# Substitutions in a minibinder against a bacterial rhodanese domain

The target is a rhodanese domain-containing protein from Bacteria.

Target sequence: MIGGMKAWHAAGFSTERIGQMSVHELNERKSSLQVLDVRSPGEWKKGHVPGARHVYVPELGKRIGELDRNKQTAVYCGSGYRASIATSILKPQGFKELWNIPGSWEAWKKAKLPVEGADSE

Starting binder, 69 residues: QLDLEEYPYVLVLEIEDENGNIEYKVAFFKEKLDLDDVKKAAKEYIKKNGIKPSQLKGIIYNKLKEYFQ

The two are predicted to dock like this:
Amino acid sequence: MIGGMKAWHAAGFSTERIGQMSVHELNERKSSLQVLDVRSPGEWKKGHVPGARHVYVPELGKRIGELDRNKQTAVYCGSGYRASIATSILKPQGFKELWNIPGSWEAWKKAKLPVEGADSE
Amino acid sequence: QLDLEEYPYVLVLEIEDENGNIEYKVAFFKEKLDLDDVKKAAKEYIKKNGIKPSQLKGIIYNKLKEYFQ
Repeated sequence: MIGGMKAWHAAGFSTERIGQMSVHELNERKSSLQVLDVRSPGEWKKGHVPGARHVYVPELGKRIGELDRNKQTAVYCGSGYRASIATSILKPQGFKELWNIPGSWEAWKKAKLPVEGADSE
Repeated sequence: QLDLEEYPYVLVLEIEDENGNIEYKVAFFKEKLDLDDVKKAAKEYIKKNGIKPSQLKGIIYNKLKEYFQ
């Protein structure tokens, strides 16, 4: 019996209840959502979703108080897996309305949606 | 409830759904696991949750800090 299975159960969370929102839907709704960019500071500075808040995943636990648990929250990263780590951190903290963005920043850029914070600002 | 200083090891599973989309399943561990234990944990998770082995497209395991370096 490996300790990982017991620790897995003890950590007791899942992302199965996380909604999926396309980048096009995010673009339409971003002004009414809490949009969370969990990428590195360097990635953030090269451009991000307009109006997004930036909290790098390793800092999320200490900075969770900056976020409104009652707002619907869309979380994105570069390609998707870091956002899944972030939602797994947020879900046990009472963020019940969480959204993943399939393809994350890569999909946003491919769709040529608006960018804030880079030279294109 | 979740303390990332106490649970610094992160396992990420890449699961393909029936539509071909990748979903990520995440677990946090208190102790470092070797590779064989990581594979066992992934297999037990998919078995418990009714996920077919063919749907498991990837296993990523690292200390949290190393995901973001």

Every structure and every binding outcome described here is computed, not measured, and any of them could be mistaken.

## The binder's two ends and its first helix

The first mutant, L64I, changes a residue in the binder's C-terminal loop. The starting binder is the working design here, and its computed placement on the target is too uncertain to say what Leu64 touches. Predicted affinity is essentially unchanged, so the working design stays as it is. In the mutant's model, Ile64 rests against Pro58 of the target. Leucine and isoleucine are similar in size and equally greasy, which probably explains the small effect.

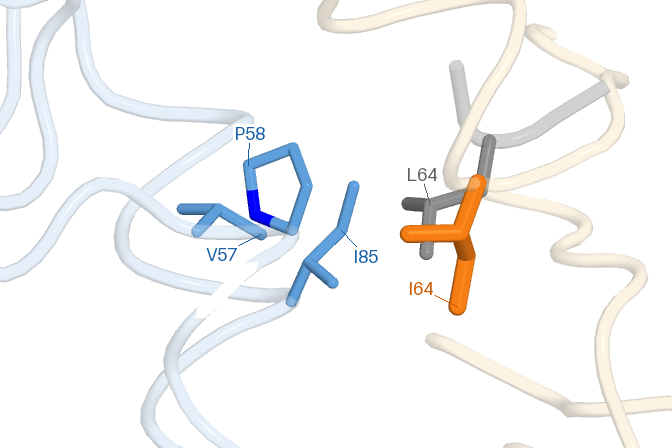
L64I, with the old side chain in gray, the new one in orange and target residues Val57, Pro58 and Ile85 in blue. Only one of the repeated predictions is pictured each time, with dashes for its possible hydrogen bonds; a bond that most other predictions lack is treated as absent in the text.

Y45I replaces an aromatic residue in the binder's first helix with a smaller, branched aliphatic one. What Tyr45 does at the interface is again unresolved. The calculation neither favors nor disfavors the substitution, and the working design is kept. The mutant's placement is no more certain than its parent's, so the contacts offer no explanation.

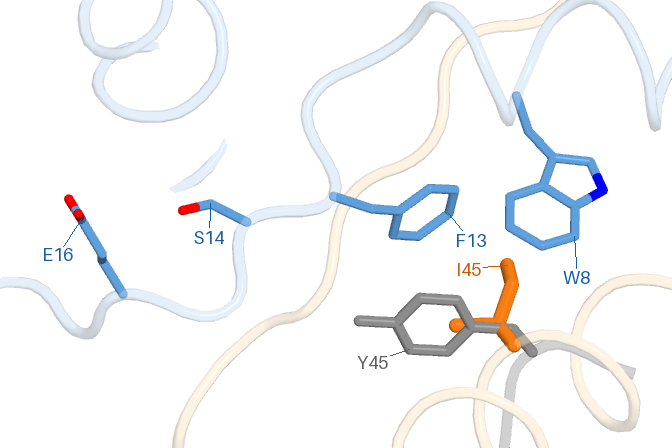
Y45I, with target residues Trp8, Phe13, Ser14 and Glu16.

L2I is a similarly mild exchange, this time in the loop at the binder's N-terminus, where Leu2 has no reliably modelled contact. The mutant is computed to bind about as well as the working design, which is not replaced. Ile2 only grazes Ala11 and Ser88 of the target. A side chain with so little contact probably has little influence, whichever aliphatic shape it takes.

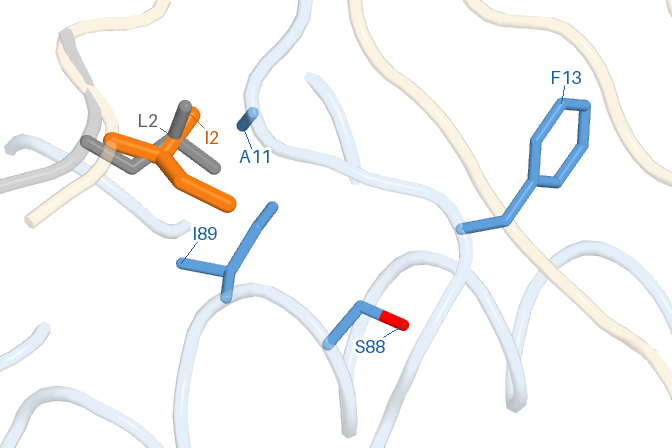
L2I, with target residues Ala11, Phe13, Ser88 and Ile89.

## First strand, first helix and C-terminal loop

The next mutant places two prolines in regular structure: L11P in the first strand and D37P in the first helix. Neither original residue has a dependable contact in the model. Together they make a poorer predicted binder, and the working design is retained. The mutant's placement is also unsettled, so no lost contact can be blamed. Proline lacks the backbone hydrogen that strands and helices use for hydrogen bonding, so damage to the binder's own fold is a plausible cause, though the pair does not show which proline matters more.

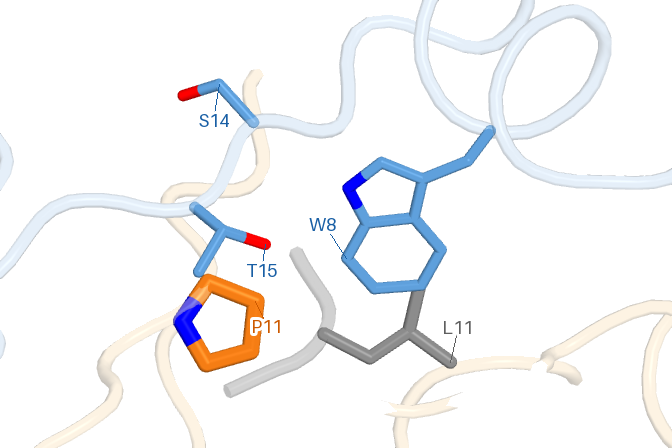
L11P, with the old binder laid onto the new pose and target residues Trp8, Ser14 and Thr15.

Y67E swaps a bulky aromatic residue near the end of the C-terminal loop for a smaller, negatively charged one. The contacts of Tyr67 are not resolved. This single substitution is predicted to strengthen binding, and Y67E is carried forward into the working design. The model now settles on a placement, in which Glu67 lightly touches Tyr56 of the target. A carboxylate may suit the polar hydroxyl of that tyrosine better than a second ring does.

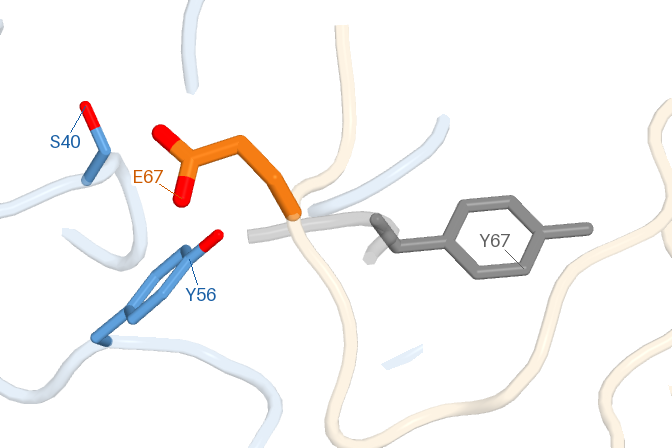
Y67E, with the old binder laid onto the new pose and target residues Ser40 and Tyr56.

## Second strand, first helix and third strand

A27G + A41I trims one alanine and enlarges another. Ala27, in the second strand, sits against Trp8 and Phe13 of the target; Ala41, in the first helix, sits against Trp8. The pair is computed to be neutral, and neither substitution is kept. Gly27 loses Trp8 and only brushes Ala11 and Phe13, while Ile41 holds Trp8 and adds Phe13. A loss of nonpolar surface at one position may be offsetting a gain at the other.

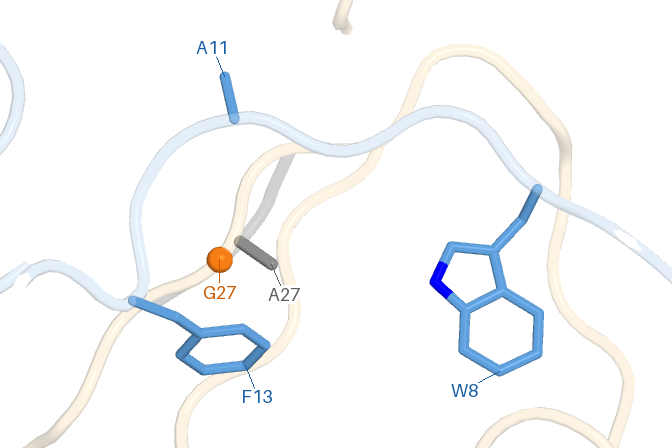
A27G, with target residues Trp8, Ala11 and Phe13.

K40Y + K65R alters two lysines. Lys40, in the first helix, makes slight contact with Met5 of the target. Lys65, in the C-terminal loop, lies near Lys62 of the target, a pairing of like charges. Predicted affinity decreases, and the working design is unchanged. The mutant's placement becomes uncertain, so its contacts cannot explain the result. Arginine is as positively charged as lysine, so K65R would not be expected to relieve the repulsion.

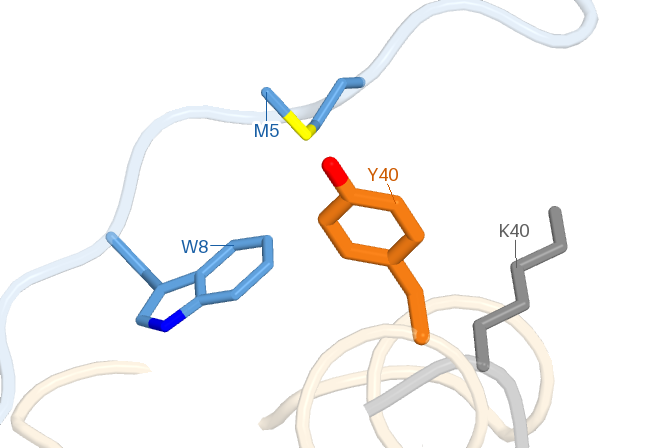
K40Y, with target residues Met5 and Trp8.

K25L + E67L removes two charges. Lys25, in the second strand, lies along Phe13 of the target, and Glu67 has its light touch on Tyr56. The calculation strongly disfavors this mutant, and both original residues stay. The placement is no longer settled. Two exposed leucines in place of charged side chains may favor other ways of docking, but the separate effects of the two substitutions cannot be told apart.

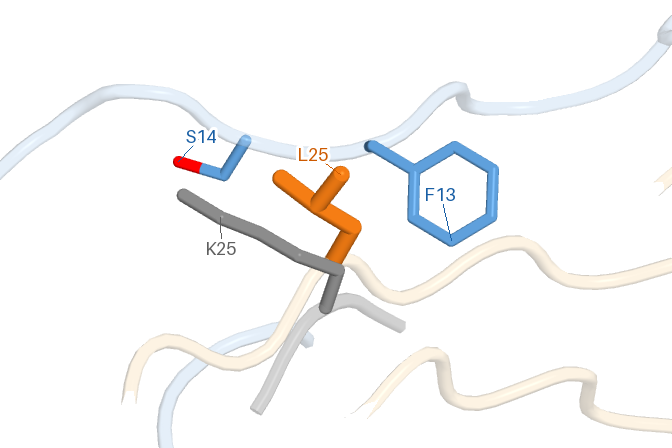
K25L, laid onto the earlier design's pose, with target residues Phe13 and Ser14.

A41I + I60M brings the larger residue at position 41 back, now beside a change in the third strand. Ala41 packs against Trp8 of the target, and Ile60 against Tyr81. This mutant is a better predicted binder, and both substitutions enter the working design. Ile41 reaches Phe13 as well as Trp8, while Met60 stays on Tyr81. Elsewhere, the binder's Glu14 gains a hydrogen bond and packing with Tyr81, and its Glu23 a salt bridge with Arg17, while Phe68 leaves Tyr81. Added nonpolar contact at position 41 is a likely contributor, but the pair leaves the shares unresolved.

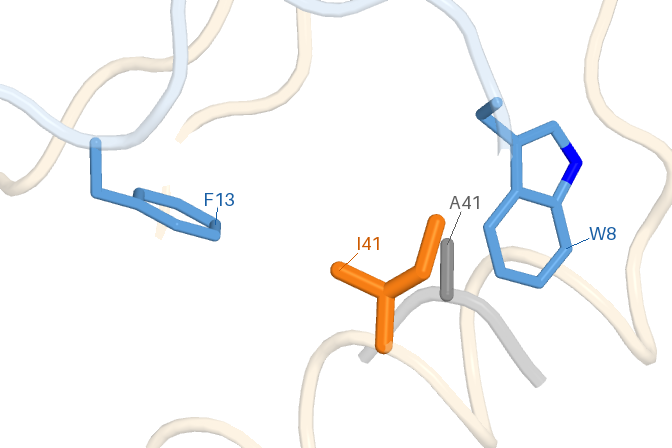
A41I, with target residues Trp8 and Phe13.

## The first two strands

L11Y puts a large aromatic residue in the first strand, where Leu11 lightly touches Phe13 of the target. Binding is predicted to weaken greatly, and Leu11 remains. Tyr11 touches Phe13 no more than leucine does, but the whole pose shifts. The binder's Tyr7 leaves His9 and its Glu14 leaves Tyr81, while new contacts form elsewhere, including a salt bridge from Glu5 to the target's Lys62. The bulkier ring probably does not fit without disturbing the original docking.

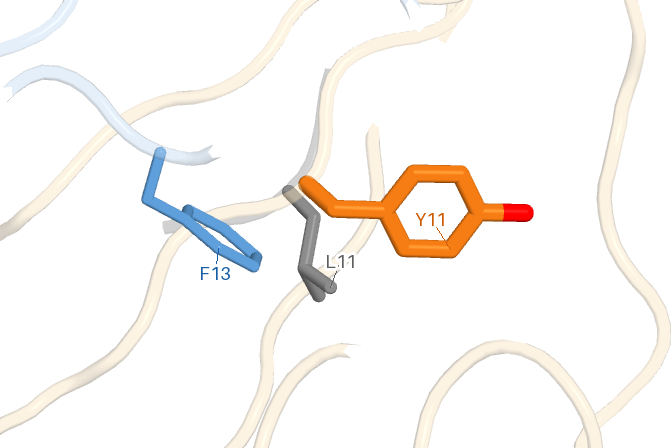
L11Y, with target residue Phe13.

V12L + F29Y makes two small changes in neighboring strands. Val12 packs on Tyr81 and Ile85 of the target, and Phe29 on Trp8 and Ala10. Despite their modest size, the substitutions are together computed to be highly unfavorable, and neither is adopted. Leu12 keeps Ile85 but loses Tyr81; Tyr29 keeps both of its partners. The hydrogen bonds from Glu14 to Tyr81 and from Tyr24 to the backbone of Ser79 also disappear. A changed side-chain shape at position 12 and an added hydroxyl at position 29 are both possible causes.

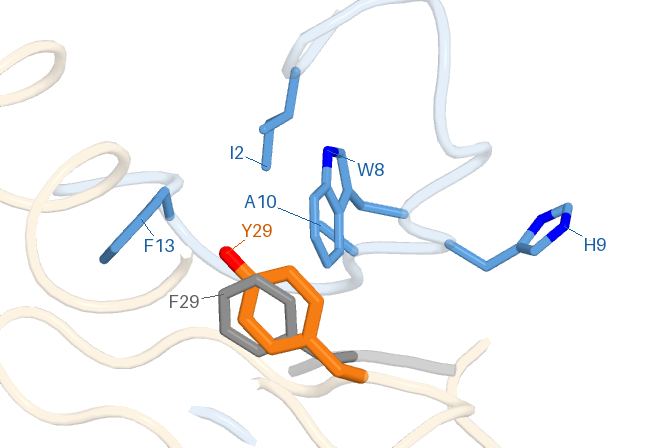
F29Y, with target residues Ile2, Trp8, His9, Ala10 and Phe13.

## The terminal segments

Q1P alters the binder's first residue, whose glutamine side chain makes marginal contact with Pro92 of the target. The calculation finds no meaningful difference, and Gln1 is retained. Pro1 has no lasting contact with the target, although the binder's Lys40 now packs on Trp8. Losing so slight a contact at a chain end would be expected to cost little.

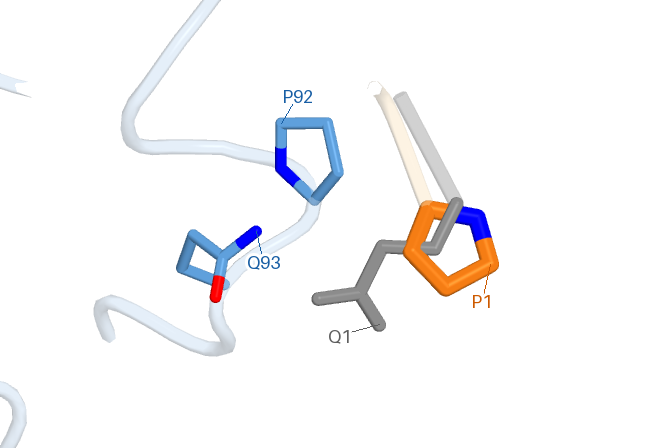
Q1P, with target residues Pro92 and Gln93.

L11N + F68L joins a polar replacement in the first strand to a smaller side chain in the C-terminal loop. Leu11 still only skims Phe13. Phe68 is much more engaged: it packs on Val57, Pro58, Arg82 and Ile85 of the target, and its backbone hydrogen-bonds to Tyr56. The double mutant is a poorer predicted binder and is set aside. Asn11 touches Phe13 as slightly as before, whereas Leu68 packs only on Arg82 and its backbone hydrogen bond moves there too. The smaller, non-aromatic side chain probably covers less of this nonpolar patch, though L11N may also contribute.

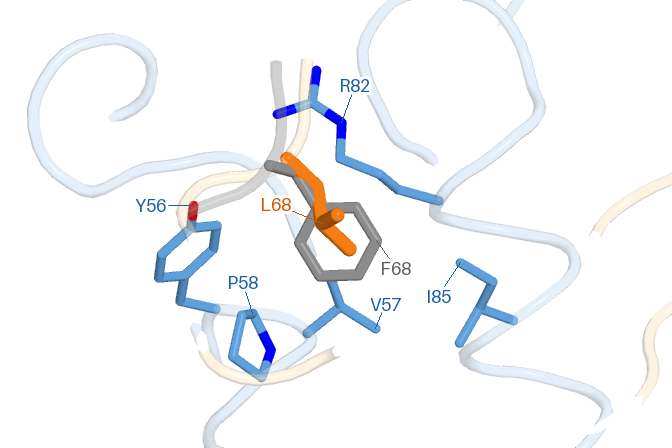
F68L, with target residues Tyr56, Val57, Pro58, Arg82 and Ile85.

L64K + F68L tests the same leucine with a different partner. Leu64 lies loosely near Val57, Pro58, Ile85 and Ile89 of the target, and Phe68 has the broad contacts just described. Predicted affinity falls sharply, and the working design stands. Lys64 has no steady contact; Leu68 keeps only Val57 and Ile85. Glu14 also loses Tyr81, and Glu23 loses its salt bridge with Arg17. A charged side chain is a poor match for the greasy surroundings of position 64, but the two substitutions cannot be separated.

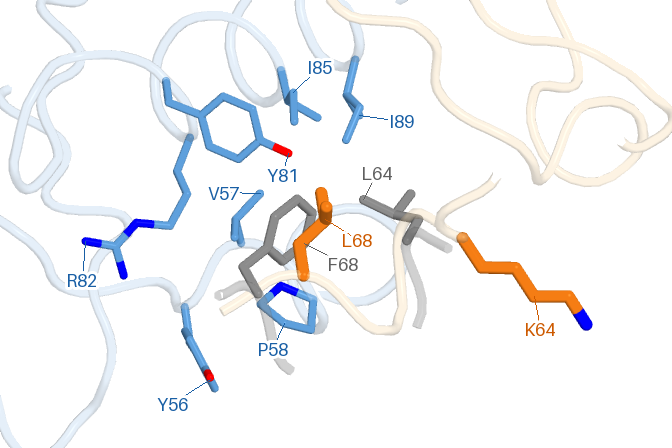
F68L and L64K, with target residues Tyr56, Val57, Pro58, Tyr81, Arg82, Ile85 and Ile89.

E14K + L64I reverses a charge in the first strand and returns to isoleucine in the C-terminal loop. Glu14 hydrogen-bonds to and packs on Tyr81 of the target, while Leu64 has its loose nonpolar contacts. The mutant is favored by the calculation, and both substitutions join the working design. Lys14 gives up the hydrogen bond but still packs on Tyr81; Ile64 lightly touches Pro58 and Ile85. These contacts are no richer than before, so they do not explain the gain, nor does the pair show where it comes from.

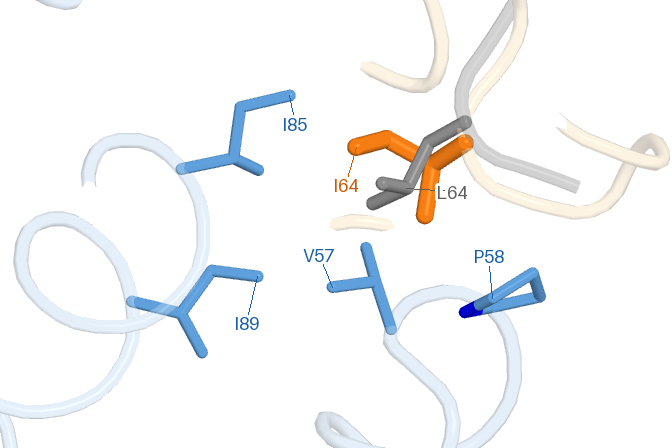
L64I, with target residues Val57, Pro58, Ile85 and Ile89.

E66V exchanges a charged residue for a small nonpolar one in the C-terminal loop, where Glu66 just reaches Pro58 of the target. This one substitution is predicted to weaken binding severely, and Glu66 stays. Val66 has no stable contact, and there are losses well beyond it: Lys30 leaves His9, Leu33 leaves Trp8, and Glu67 loses a hydrogen bond to Tyr56. The slight contact of Glu66 cannot account for so large an effect. Its charge may help to hold the loop or the docking in place, but the contacts do not show how.

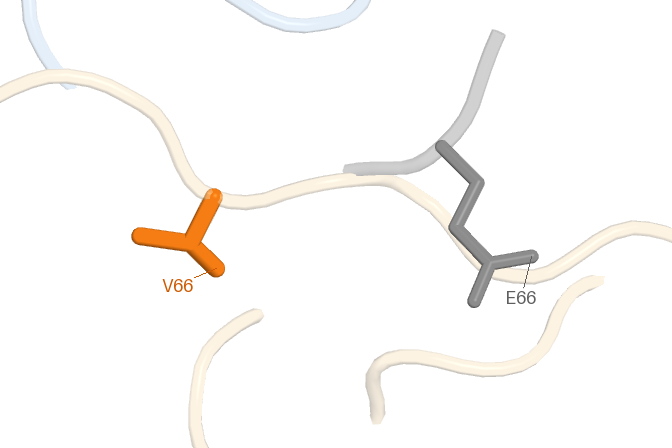
E66V, with the old binder laid onto the new pose; no target residue is close enough to be drawn.

## First and second strands together

L11V + Y24F makes two conservative changes. Leu11 has its faint contact with Phe13 of the target. Tyr24 packs on Gly80, Tyr81 and Ser84, and its side chain hydrogen-bonds to the backbone of Ser79. Together the substitutions are computed to be favorable, and both are carried forward. Val11 still only touches Phe13. Phe24 keeps all its packing without the hydrogen bond, while Tyr7 leaves His9. The retained ring may matter more than the lost hydroxyl, but the gain cannot be assigned to either change.

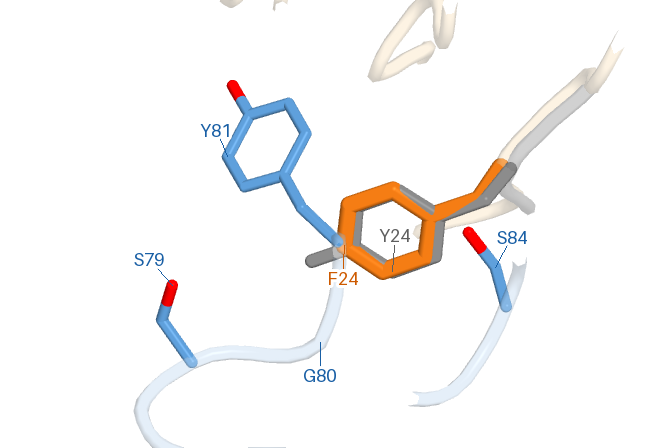
Y24F, with target residues Ser79, Gly80, Tyr81 and Ser84.

## The final design

The last mutant is the best of the series. It carries L11V, E14K, Y24F, A41I, I60M, L64I and Y67E, its computed placement is confident, and it is a far better predicted binder than the starting design.

Final sequence: QLDLEEYPYVVVLKIEDENGNIEFKVAFFKEKLDLDDVKKIAKEYIKKNGIKPSQLKGIMYNKIKEEFQ

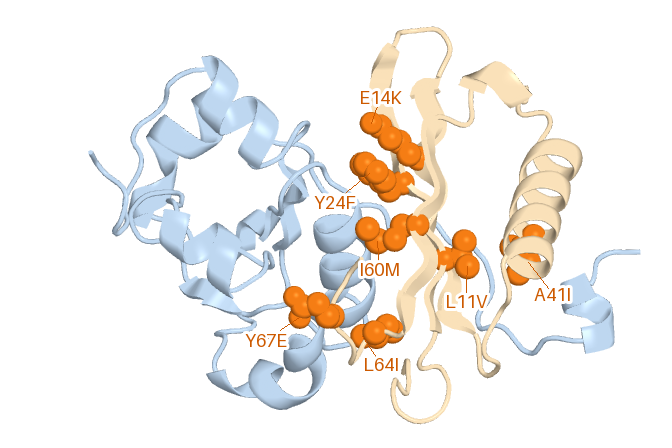
The whole final complex, with the target in pale blue, the binder in pale orange and the side chains that differ from the start as orange spheres.

## What this target wants from a binder

The predictions favor a largely nonpolar interface with a few well-placed polar groups. Around the target's Trp8 and Phe13, the final model uses Ala27, Phe29, Leu33 and Ile41, along with the long side chain of Lys25. Isoleucine at 41 gives more contact than alanine, though it was tried only in pairs. Position 11, at the edge of this region, appears to want a modest aliphatic residue; tyrosine alone is strongly disfavored.

Around Tyr81 and Ile85, Val12, Phe24 and Met60 provide packing. An aromatic ring at 24 seems useful with or without its hydroxyl. Either charge at 14 can pack on Tyr81.

At Val57, Pro58 and Ile85, Phe68 is the main anchor. Leucine there loses contacts, and both mutants carrying it fare worse, each with a second substitution. Position 64 accepts leucine or isoleucine, while lysine appears only in a failing pair. Next to this patch, glutamate is the predicted choice at 67, where it can hydrogen-bond to Tyr56, and at 66, for reasons the contacts leave open.

What the predictions advise against is proline within the first strand or helix, a bulky ring at position 11, and greasy replacements for the charged residues at 25, 66 and 67. Of these, only the ring at 11 and the valine at 66 were tested alone. The chain's first two residues appear more forgiving.